The target is an antitoxin Xre/MbcA/ParS toxin-binding domain-containing protein from Shewanella, and the sequence shown may be only one domain of it. Proteins of this family are the antitoxin halves of toxin-antitoxin systems.

Target sequence: MTKFYGDTIRLSFHKSHLFLVVITILRTFLKWRQLIMVTEAPSASELFRRACDIYDGDLVLAEQLFNSNIPALGNRKPNELLSSPDGRRLLDDLLLKIEYGEFS

The site is mostly helical. Phe48, Leu59, Val60, Phe66 and Leu82 give it greasy surface, and Ala44, Ser45 and Cys52 add small side chains. Around them sit charged residues, with Glu46, Asp53 and Glu63 negative and Arg49 and Arg50 positive, and the polar Asn67 and Asn79. Ser83 lies in a loop at the edge.

The binder is a nanobody, numbered here sequentially along its chain.

Starting binder sequence: DVQLQESGGGSVQAGGSLTLSCTASGLVKNIIAMGWYRQAPGKERELIATILYPGSILYKDSVQGRFIITRDNTGDNTKSTVTLQMNRLKPEDTAVYYCNTEAVTRKEPTWGQGTRVTVSS

Here is the predicted structure of the unmutated complex.
Amino acid sequence: MTKFYGDTIRLSFHKSHLFLVVITILRTFLKWRQLIMVTEAPSASELFRRACDIYDGDLVLAEQLFNSNIPALGNRKPNELLSSPDGRRLLDDLLLKIEYGEFS
Amino acid sequence: DVQLQESGGGSVQAGGSLTLSCTASGLVKNIIAMGWYRQAPGKERELIATILYPGSILYKDSVQGRFIITRDNTGDNTKSTVTLQMNRLKPEDTAVYYCNTEAVTRKEPTWGQGTRVTVSS
């Protein structure tokens, strides 16, 4: 019995076990790689550049944002978050939300 | 276009001090970060100190309190100079130090030619 390209699971019980083991290993490896990528925070200059891009290259407006107390950041300034990776990840999330219009 | 000119560096005994200087010329109004990276043999280049527009200063933890970065822009906006004062130098500070600038555009950073710093025990 021949199967079409998209259904490799039905090829063999022995091949199915090897295929499932490989898929499990690949899923674990990909999850591990994604976890590593998530723990890498953008640099402070990358975050400031993104703020500048949000304001169409206006450095003064980006600076004003970074020196403003932001309620979504627990009333902290973005400048206060630049020294730690967790702070930079939090600021990255804020900037994405601002860029896509989720804050008024 | 930005061009970088580095000066300073050299050899010093542990506990000593050195000063590095970097002057950017050209389109300096677009610079959003200016500072220093270093690279020891066999290691990746690492950020040491940077000044962000409009004045935020970041240091690598191991140099904070020992290194001081300052920035001086001349009044005609054609040059920007940063200075790295390195105090209480340790043998582990031995590396090639690179001046680095980043512009508001997404282009690659501009790098200086590198300045050797050697700290002997």
């Amino acid at each position: 019995m021949t199967k079409f390209y998209g259904d490799t699971i039905r090829l063999s019980f022995h091949k199915s076990h090897l295929f499932l083991v490989v898929i499990t290993i690949l899923r674990t490896f990909l999850k591990w790689r994604q976890l590593i990528m998530v723990t890498e925070a953008p640099s402070a200059s990358e975050l400031f550049r993104r703020a500048c891009d949000i304001y169409d290259g206006d450095l003064v407006l980006a600076e004003q944002l970074f020196n403003s107390n932001i309620p979504a950041l627990g009333n902290r300034k973005p400048n206060e978050l630049l020294s730690s990776p967790d702070g930079r990840r939090l600021l990255d999330d804020l900037l994405l939300k601002i860029e896509y219009g989720e804050f008024s | 276009d930005v061009q970088l000119q580095e000066s300073g560096g050299g050899s010093v005994q542990a506990g000593g001090s050195l000063t590095l200087s970097c002057t950017a010329s050209g389109l300096v109004k677009n610079i959003i970060a200016m500072g220093w990276y270093r690279q020891a043999p066999g290691k990746e280049r690492e950020l040491i100190a940077t000044i962000l527009y409009p004045g935020s200063i970041l240091y690598k933890d191991s140099v904070q309190g020992r290194f001081i970065i300052t920035r001086d822009n001349t009044g005609d906006n054609t040059k920007s100079t940063v200075t790295l004062q390195m105090n209480r130098l340790k043998p582990e500070d031995t590396a090639v130090y690179y001046c680095n600038t980043e512009a508001v555009t997404r282009k690659e950073p501009t790098w200086g030619q590198g300045t050797r710093v050697t700290v002997s025990s």

In the starting model, all three binding loops take part. Ile32 in CDR1 lies against the target's Phe48 and Arg49. In CDR2, Leu52, Tyr53, Pro54 and Leu58 make mostly nonpolar contacts, while Ser56 hydrogen-bonds to Asn79. In CDR3, Glu102 pairs with Arg49 and Val104 sits against Cys52 and Leu59. The structures and the effects of every substitution come from computation on modelled interfaces; no experiment has tested them.

Each candidate is compared with the incumbent, the best design so far. Try answering each question before reading on.

## Candidate 1: phenylalanine in place of Tyr53

Say whether phenylalanine in place of Tyr53, in the binder's CDR2, hurts or helps its binding to the target.

Prediction: Neither. The candidate ranks about level, and the incumbent stays. Tyr53 rests on the target's Phe48, Leu59 and Glu63; Phe53 only grazes Glu63. Elsewhere, the backbone of Pro54 gains hydrogen bonds to Asn67 and Asn79, and Ser56 gains one to the backbone of Asn79. These gains may offset the lost packing.

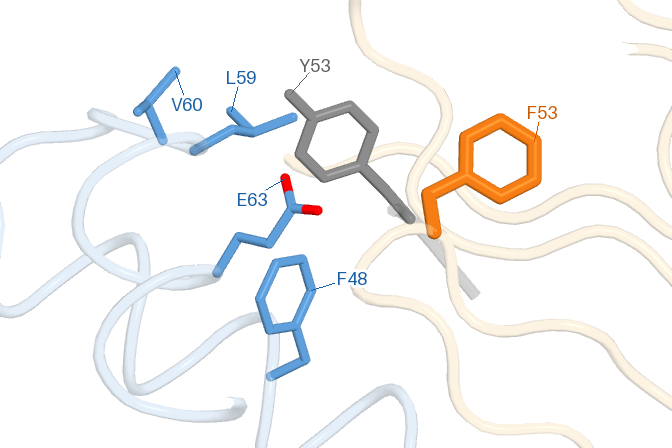
Phenylalanine (orange) in place of the binder's Tyr53 (gray), near the target's Phe48, Leu59, Val60 and Glu63 (blue). Here and below, any dashes link polar atoms that lie close in one sampled model; the discussion ignores those that don't recur across predictions.

## Candidate 2: phenylalanine in place of Leu52

Predict the direction in which phenylalanine in place of Leu52, also in CDR2, shifts affinity for the target.

Prediction: Neither direction; affinity likely stays put, and so does the incumbent. Both side chains pack against the target's Ala44 and Ser45. The model also shows new contacts from Ile32 to Ser45, from the backbone of Val104 to Arg49, and between Arg106 and the oppositely charged Glu46, yet the ranking hardly moves. One nonpolar side chain seems to stand in for another here.

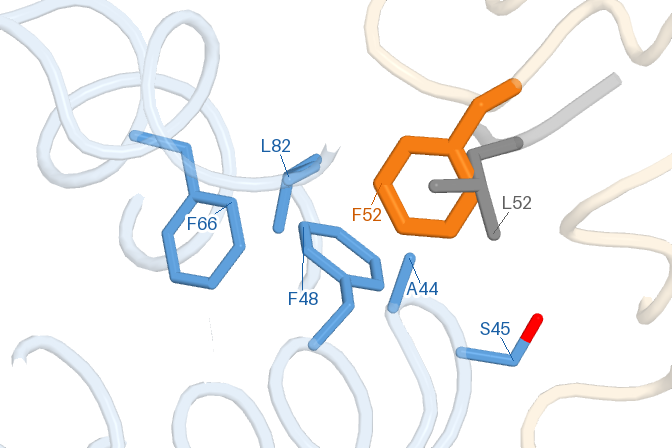
Phenylalanine in place of the binder's Leu52, near the target's Ala44, Ser45, Phe48, Phe66 and Leu82.

## Candidate 3: tyrosine in place of Leu52, glutamate in place of Thr105, isoleucine in place of Arg106

How is binding affected by this triple substitution, one change in CDR2 and two in CDR3?

Prediction: Negatively. The candidate ranks worse and is dropped. In the incumbent, Leu52 covers the target's Ala44 and Ser45, Thr105 has no steady contact, and Arg106 lightly touches Arg49. The new complex is modelled too uncertainly for its contacts to be read. The three changes arrive together, so none can be singled out as the cause.

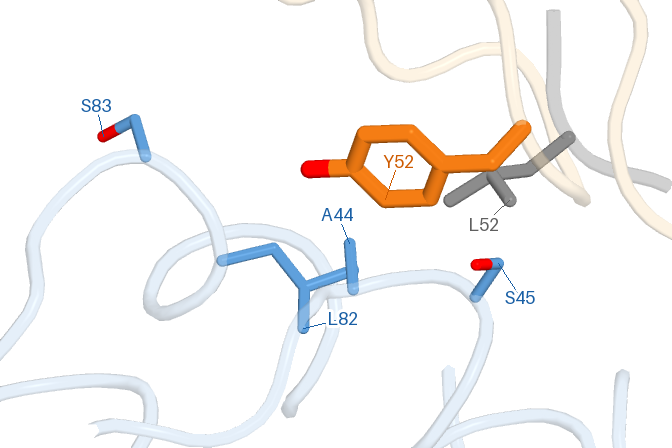
Tyrosine in place of the binder's Leu52, near the target's Ala44, Ser45, Leu82 and Ser83.

## Candidate 4: threonine in place of Ser56

Would the variant with threonine in place of Ser56, in CDR2, outcompete the incumbent for the target?

Prediction: Yes, plausibly it would. It ranks better, so Thr56 is carried forward in the new incumbent. The hydrogen bond to the target's Asn79 is present before and after, and Leu52 now also reaches Phe48. Threonine keeps serine's hydroxyl and adds a methyl group, but the contacts alone don't settle why it gains.

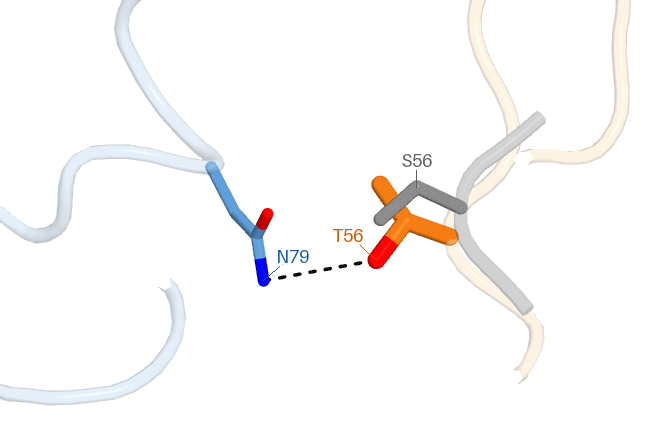
Threonine in place of the binder's Ser56, near the target's Asn79.

## Candidate 5: serine in place of Pro54

Does serine in place of Pro54, in CDR2, enhance binding of the binder to the target?

Prediction: No, binding is essentially unaltered, and the incumbent keeps its proline. Pro54 packs against the target's Glu63. Ser54 does the same and adds a hydrogen bond to Asn79, while Leu52 loses its contact with Phe48. The small polar side chain suits the neighboring asparagine, but that gain may be cancelled by the loss nearby.

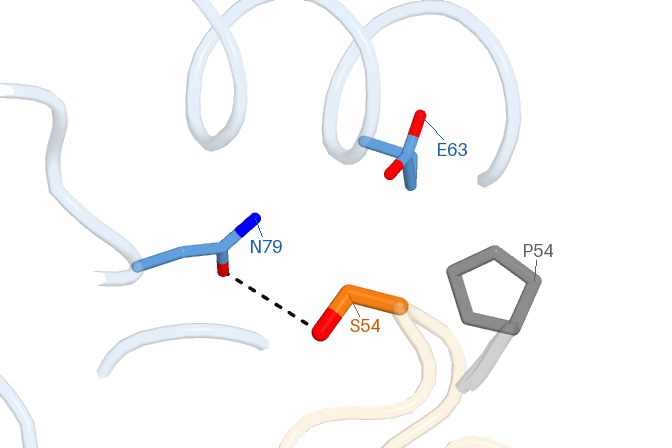
Serine in place of the binder's Pro54, near the target's Glu63 and Asn79.

## Candidate 6: methionine in place of Arg106

Say whether methionine in place of Arg106, in CDR3, hurts or helps binding to the target.

Prediction: Hurts. The candidate ranks worse, and Arg106 stays. In the incumbent this arginine forms salt bridges with the target's Glu46 and Asp53 and packs on Arg49. Met106 keeps only a backbone hydrogen bond to Arg49, and Leu52 loses Phe48. Methionine carries no charge, so the likely cost is the pairing with the two acids.

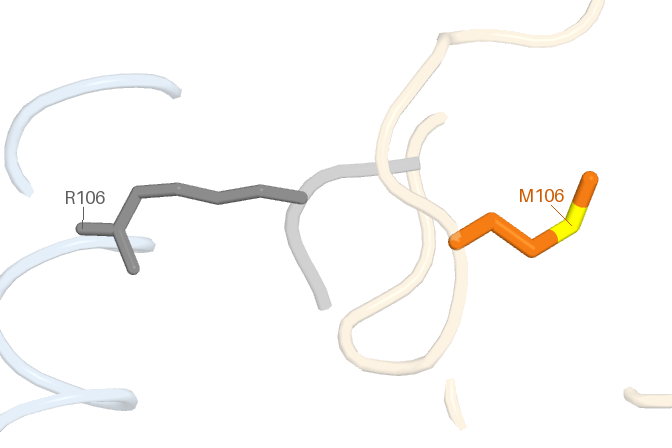
Methionine in place of the binder's Arg106, with the old binder laid onto the new pose; no target residue is close enough to be drawn.

## Candidate 7: aspartate in place of Tyr53

Predict the direction in which aspartate in place of Tyr53 shifts affinity for the target.

Prediction: Downward; affinity likely drops, and the incumbent keeps Tyr53. The tyrosine covers the target's Phe48, Leu59 and Glu63. Asp53 holds on to Phe48 alone and brings a negative charge close to the negative Glu63. Leu52 also loses Phe48. Repulsion between like charges, along with the smaller side chain, probably explains the decline.

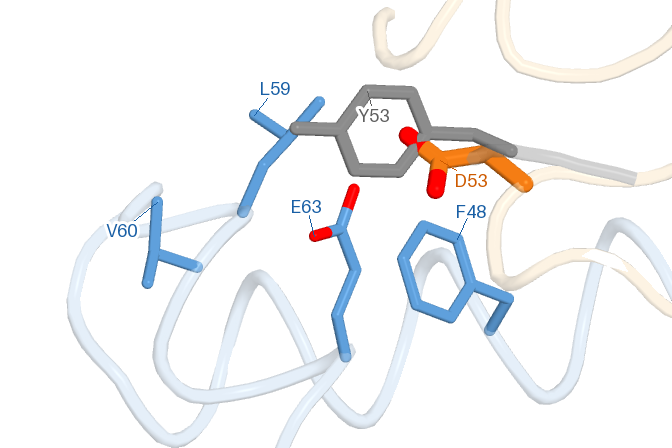
Aspartate in place of the binder's Tyr53, near the target's Phe48, Leu59, Val60 and Glu63.

## Candidate 8: glutamine in place of Ala103

How does glutamine in place of Ala103, in CDR3, affect binding?

Prediction: Negatively. The candidate ranks worse and is set aside. Residue 103 offers the target's Arg49 a hydrogen bond from its backbone, and that bond survives the change. Leu52 loses its contact with Phe48. The new side chain makes no target contact of its own, so the contacts leave most of this result unexplained.

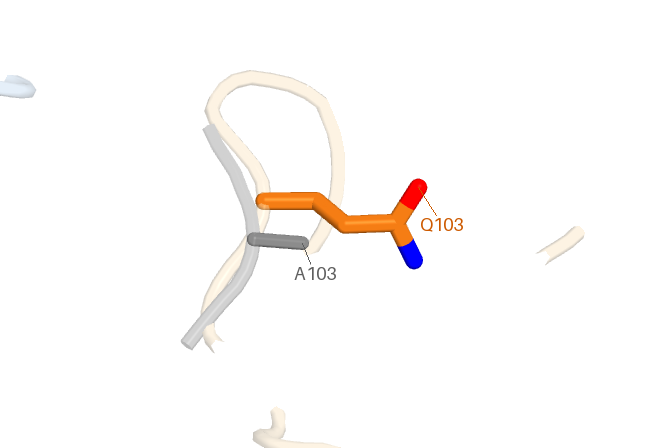
Glutamine in place of the binder's Ala103; no target residue is close enough to be drawn.

## Candidate 9: serine in place of Ala103

Would the variant with serine in place of Ala103 outcompete the incumbent for the target?

Prediction: No, plausibly it would lose, so Ala103 remains. Serine is far smaller than glutamine but is likewise polar. The backbone hydrogen bond to the target's Arg49 is again intact, and no other contact is seen to change. The modelled contacts don't say why the ranking falls.

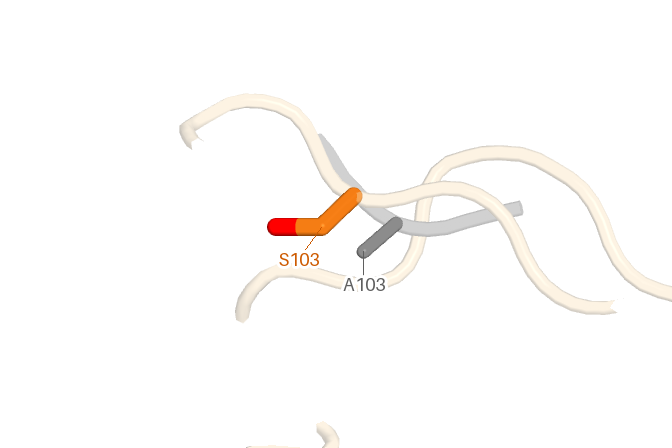
Serine in place of the binder's Ala103; no target residue is close enough to be drawn.

## Candidate 10: lysine in place of Ala33

Does lysine in place of Ala33, in CDR1, enhance binding of the binder to the target?

Prediction: No, it reduces binding, and by a large margin. The incumbent stands. Ala33 makes only slight contact with the target's Ser45, and with Lys33 the model no longer gives a pose firm enough to interpret. A long, charged side chain probably fits poorly where a tiny nonpolar one sat.

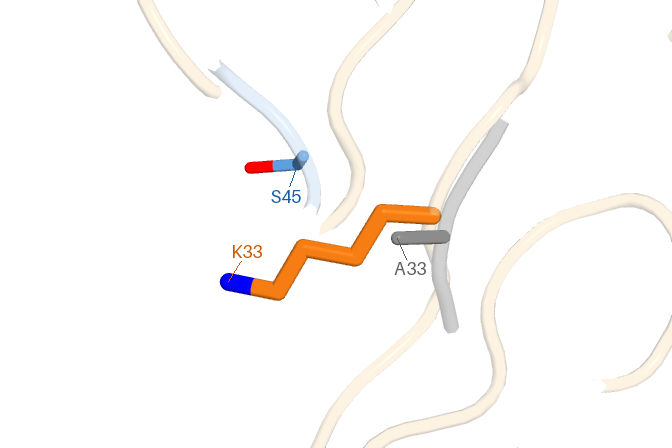
Lysine in place of the binder's Ala33, near the target's Ser45.

## Candidate 11: arginine in place of Tyr53

Say whether arginine in place of Tyr53 hurts or helps the binder's binding to the target.

Prediction: Helps. The candidate ranks better, and Arg53 joins Thr56 in the new incumbent. Arg53 keeps the tyrosine's contacts with the target's Phe48, Leu59 and Glu63 and adds a salt bridge to Glu63. Thr56 gains Leu82, while Leu52 loses Phe48 and Pro54 loses Glu63. The opposite charges at 53 and Glu63 are the likely source of the gain.

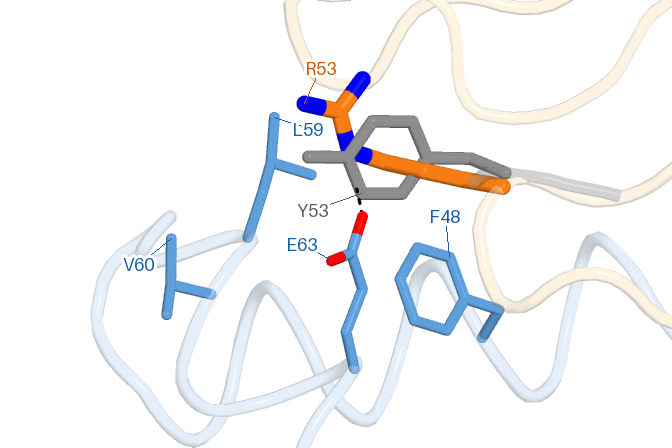
Arginine in place of the binder's Tyr53, near the target's Phe48, Leu59, Val60 and Glu63.

## Candidate 12: serine in place of Asn30, phenylalanine in place of Pro54, glutamine in place of Arg106

Predict the direction in which this triple substitution, with one change in each binding loop, shifts affinity for the target.

Prediction: Downward; affinity likely drops a long way, and none of the three is kept. Asn30 loses a faint contact with the target's Leu59. Phe54 touches more than Pro54 did, adding Glu63 and Asn79 to Phe48 and Phe66. Residue 106 keeps its backbone hydrogen bond to Arg49, but Thr56 loses its bond to Asn79. The blame can't be divided among the three, and the contacts don't account for so large a fall.

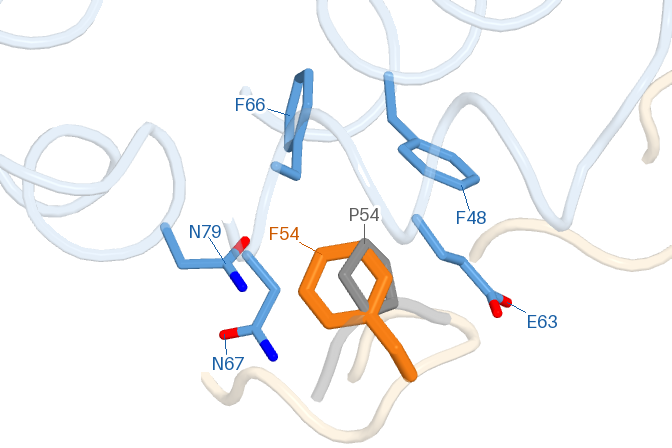
Phenylalanine in place of the binder's Pro54, near the target's Phe48, Glu63, Phe66, Asn67 and Asn79.

## Candidate 13: arginine in place of Pro54

How is binding affected by arginine in place of Pro54?

Prediction: Negatively, and strongly so. The incumbent keeps Pro54, which packs on the target's Phe48 and Phe66. With Arg54, the complex can't be modelled confidently enough to compare contacts. A bulky charged side chain is probably a poor match for two aromatic rings that a compact nonpolar residue covered.

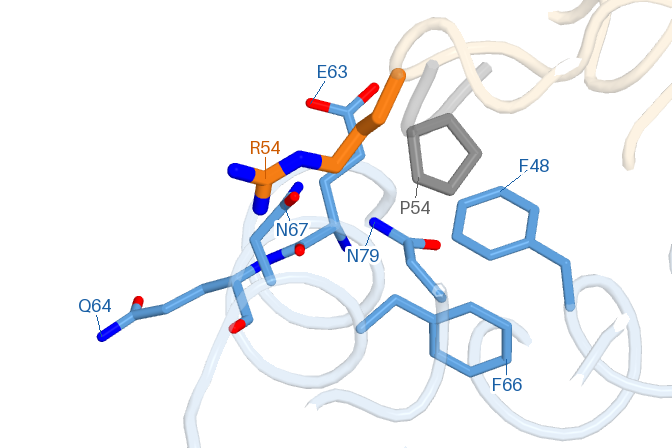
Arginine in place of the binder's Pro54, with the variant laid onto the earlier design's pose, near the target's Phe48, Glu63, Gln64, Phe66, Asn67 and Asn79.

## Candidate 14: alanine in place of Thr56

Would the variant with alanine in place of Thr56 outcompete the incumbent for the target?

Prediction: Yes, plausibly it would. It ranks better, and the new incumbent carries Arg53 and Ala56. Thr56 hydrogen-bonds to the target's Asn79 and packs on Leu82; Ala56 merely packs on Asn79. Pro54, however, gains packing on Glu63 and a backbone hydrogen bond to Asn79. The hydroxyl at 56 is evidently dispensable in the model, perhaps because burying a polar group has its own cost.

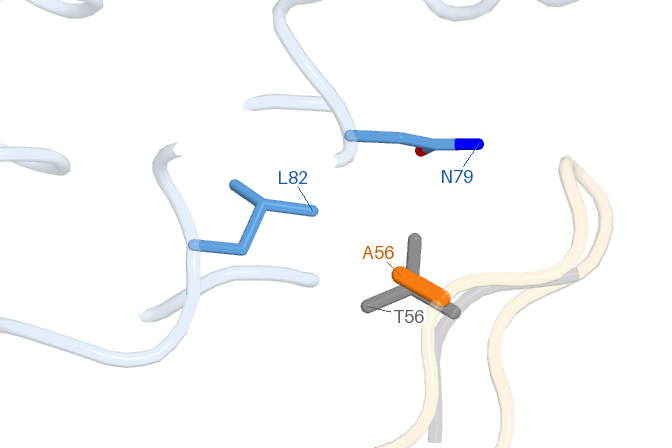
Alanine in place of the binder's Thr56, near the target's Asn79 and Leu82.

## Candidate 15: arginine in place of Lys107

Does arginine in place of Lys107, in CDR3, enhance binding of the binder to the target?

Prediction: No, binding is about the same, and Lys107 stays. Either side chain makes only glancing contact with the target's Arg49. Pro54 gains packing on Asn79, while the backbone of Val104 loses a hydrogen bond to Arg49. Both residues are long and positively charged, so a small effect is unsurprising.

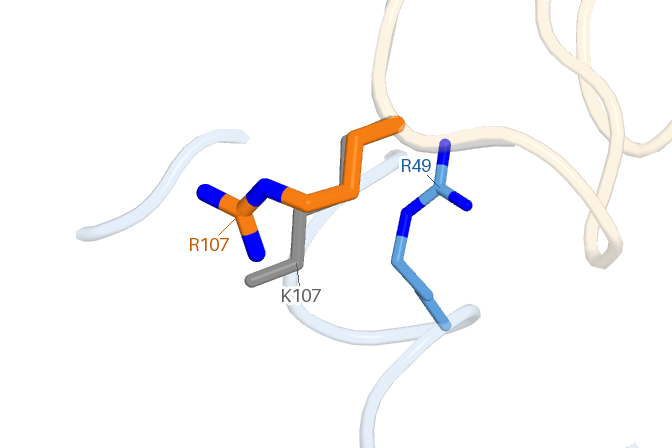
Arginine in place of the binder's Lys107, near the target's Arg49.

## Candidate 16: valine in place of Ile32, tyrosine in place of Arg53, serine in place of Pro54

Say whether this triple substitution, one change in CDR1 and two in CDR2, hurts or helps binding to the target.

Prediction: Helps. The candidate ranks better, and all three changes enter the incumbent alongside Ala56. Val32 keeps Ile32's contacts with the target's Phe48 and Arg49. Tyr53 retains the packing on Phe48, Leu59 and Glu63 but gives up the salt bridge to Glu63. Ser54 keeps Phe48, Phe66 and the backbone hydrogen bonds to Asn67 and Asn79, and its side chain adds another to Asn79. That bond may help, but the credit belongs to the set.

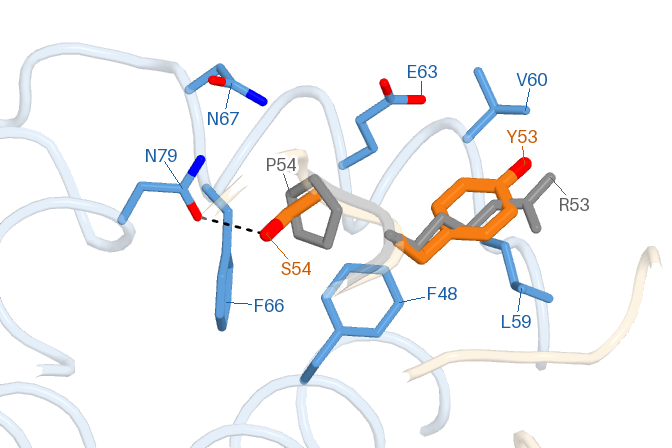
Serine in place of the binder's Pro54 and tyrosine in place of Arg53, near the target's Phe48, Leu59, Val60, Glu63, Phe66, Asn67 and Asn79.

## Candidate 17: methionine in place of Glu102

Predict the direction in which methionine in place of Glu102, in CDR3, shifts affinity for the target.

Prediction: Downward; affinity likely drops sharply, and Glu102 stays. The glutamate hydrogen-bonds to the target's Ser45 and forms a salt bridge with Arg49. Met102 packs on both but can do neither. Ala103 also loses its backbone bond to Arg49, and Arg106 its salt bridge with Glu46. Losing the negative charge opposite Arg49 is the likely root of the fall.

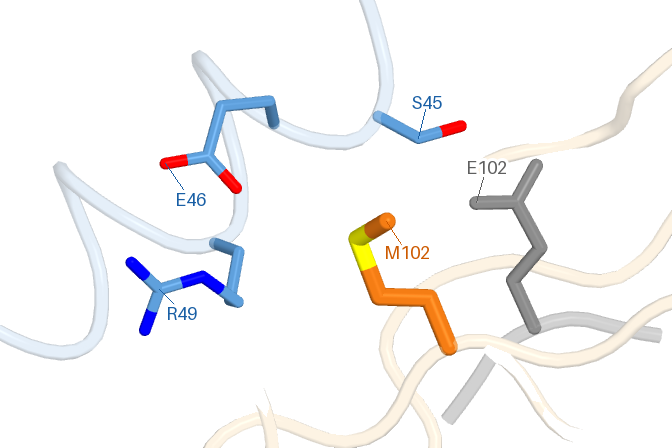
Methionine in place of the binder's Glu102, near the target's Ser45, Glu46 and Arg49.

## The final design

The best design overall is the incumbent from candidate 16. It differs from the start by Val32, Ser54 and Ala56, with Tyr53 back in place, and is predicted to bind far better than the start.

Final binder sequence: DVQLQESGGGSVQAGGSLTLSCTASGLVKNIVAMGWYRQAPGKERELIATILYSGAILYKDSVQGRFIITRDNTGDNTKSTVTLQMNRLKPEDTAVYYCNTEAVTRKEPTWGQGTRVTVSS

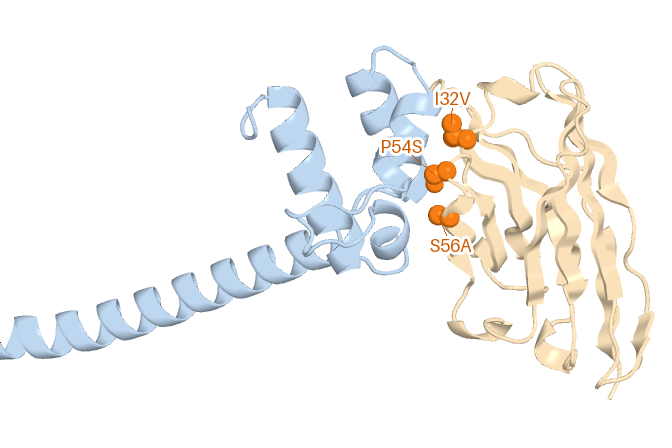
The whole final complex, with the target pale blue, the binder pale orange, and the side chains that differ from the start as orange spheres.

## What this target wants from a binder

The predictions favor a CDR3 that answers the target's charges. Glu102 faces Arg49, and replacing it alone is costly. Arg106 faces Glu46 and Asp53, and losing its charge to methionine also hurts. Ala103 is best left alone, since both polar replacements rank worse, for reasons the contacts don't reveal.

In CDR2, position 53 favors a side chain that can cover Phe48 and Leu59. Tyrosine and phenylalanine rank alike, and arginine can add a pairing with Glu63, but a negative charge there is to be avoided. Position 54 seems to want something compact: proline and serine are both tolerated, arginine is strongly disfavored, and phenylalanine fails only in company, so its own effect is uncertain. At position 56, small is enough, and alanine outranks threonine despite losing a hydrogen bond. Leucine or phenylalanine serves at 52, next to Ala44 and Ser45; tyrosine there is untested on its own.

In CDR1, a nonpolar residue at 32 suits Phe48, though valine's own share of the gain is unknown. Position 33 should stay small, with lysine strongly disfavored. The broader lesson is that counting contacts isn't enough: the predictions favor matched charges and compact, well-fitted side chains over added bulk.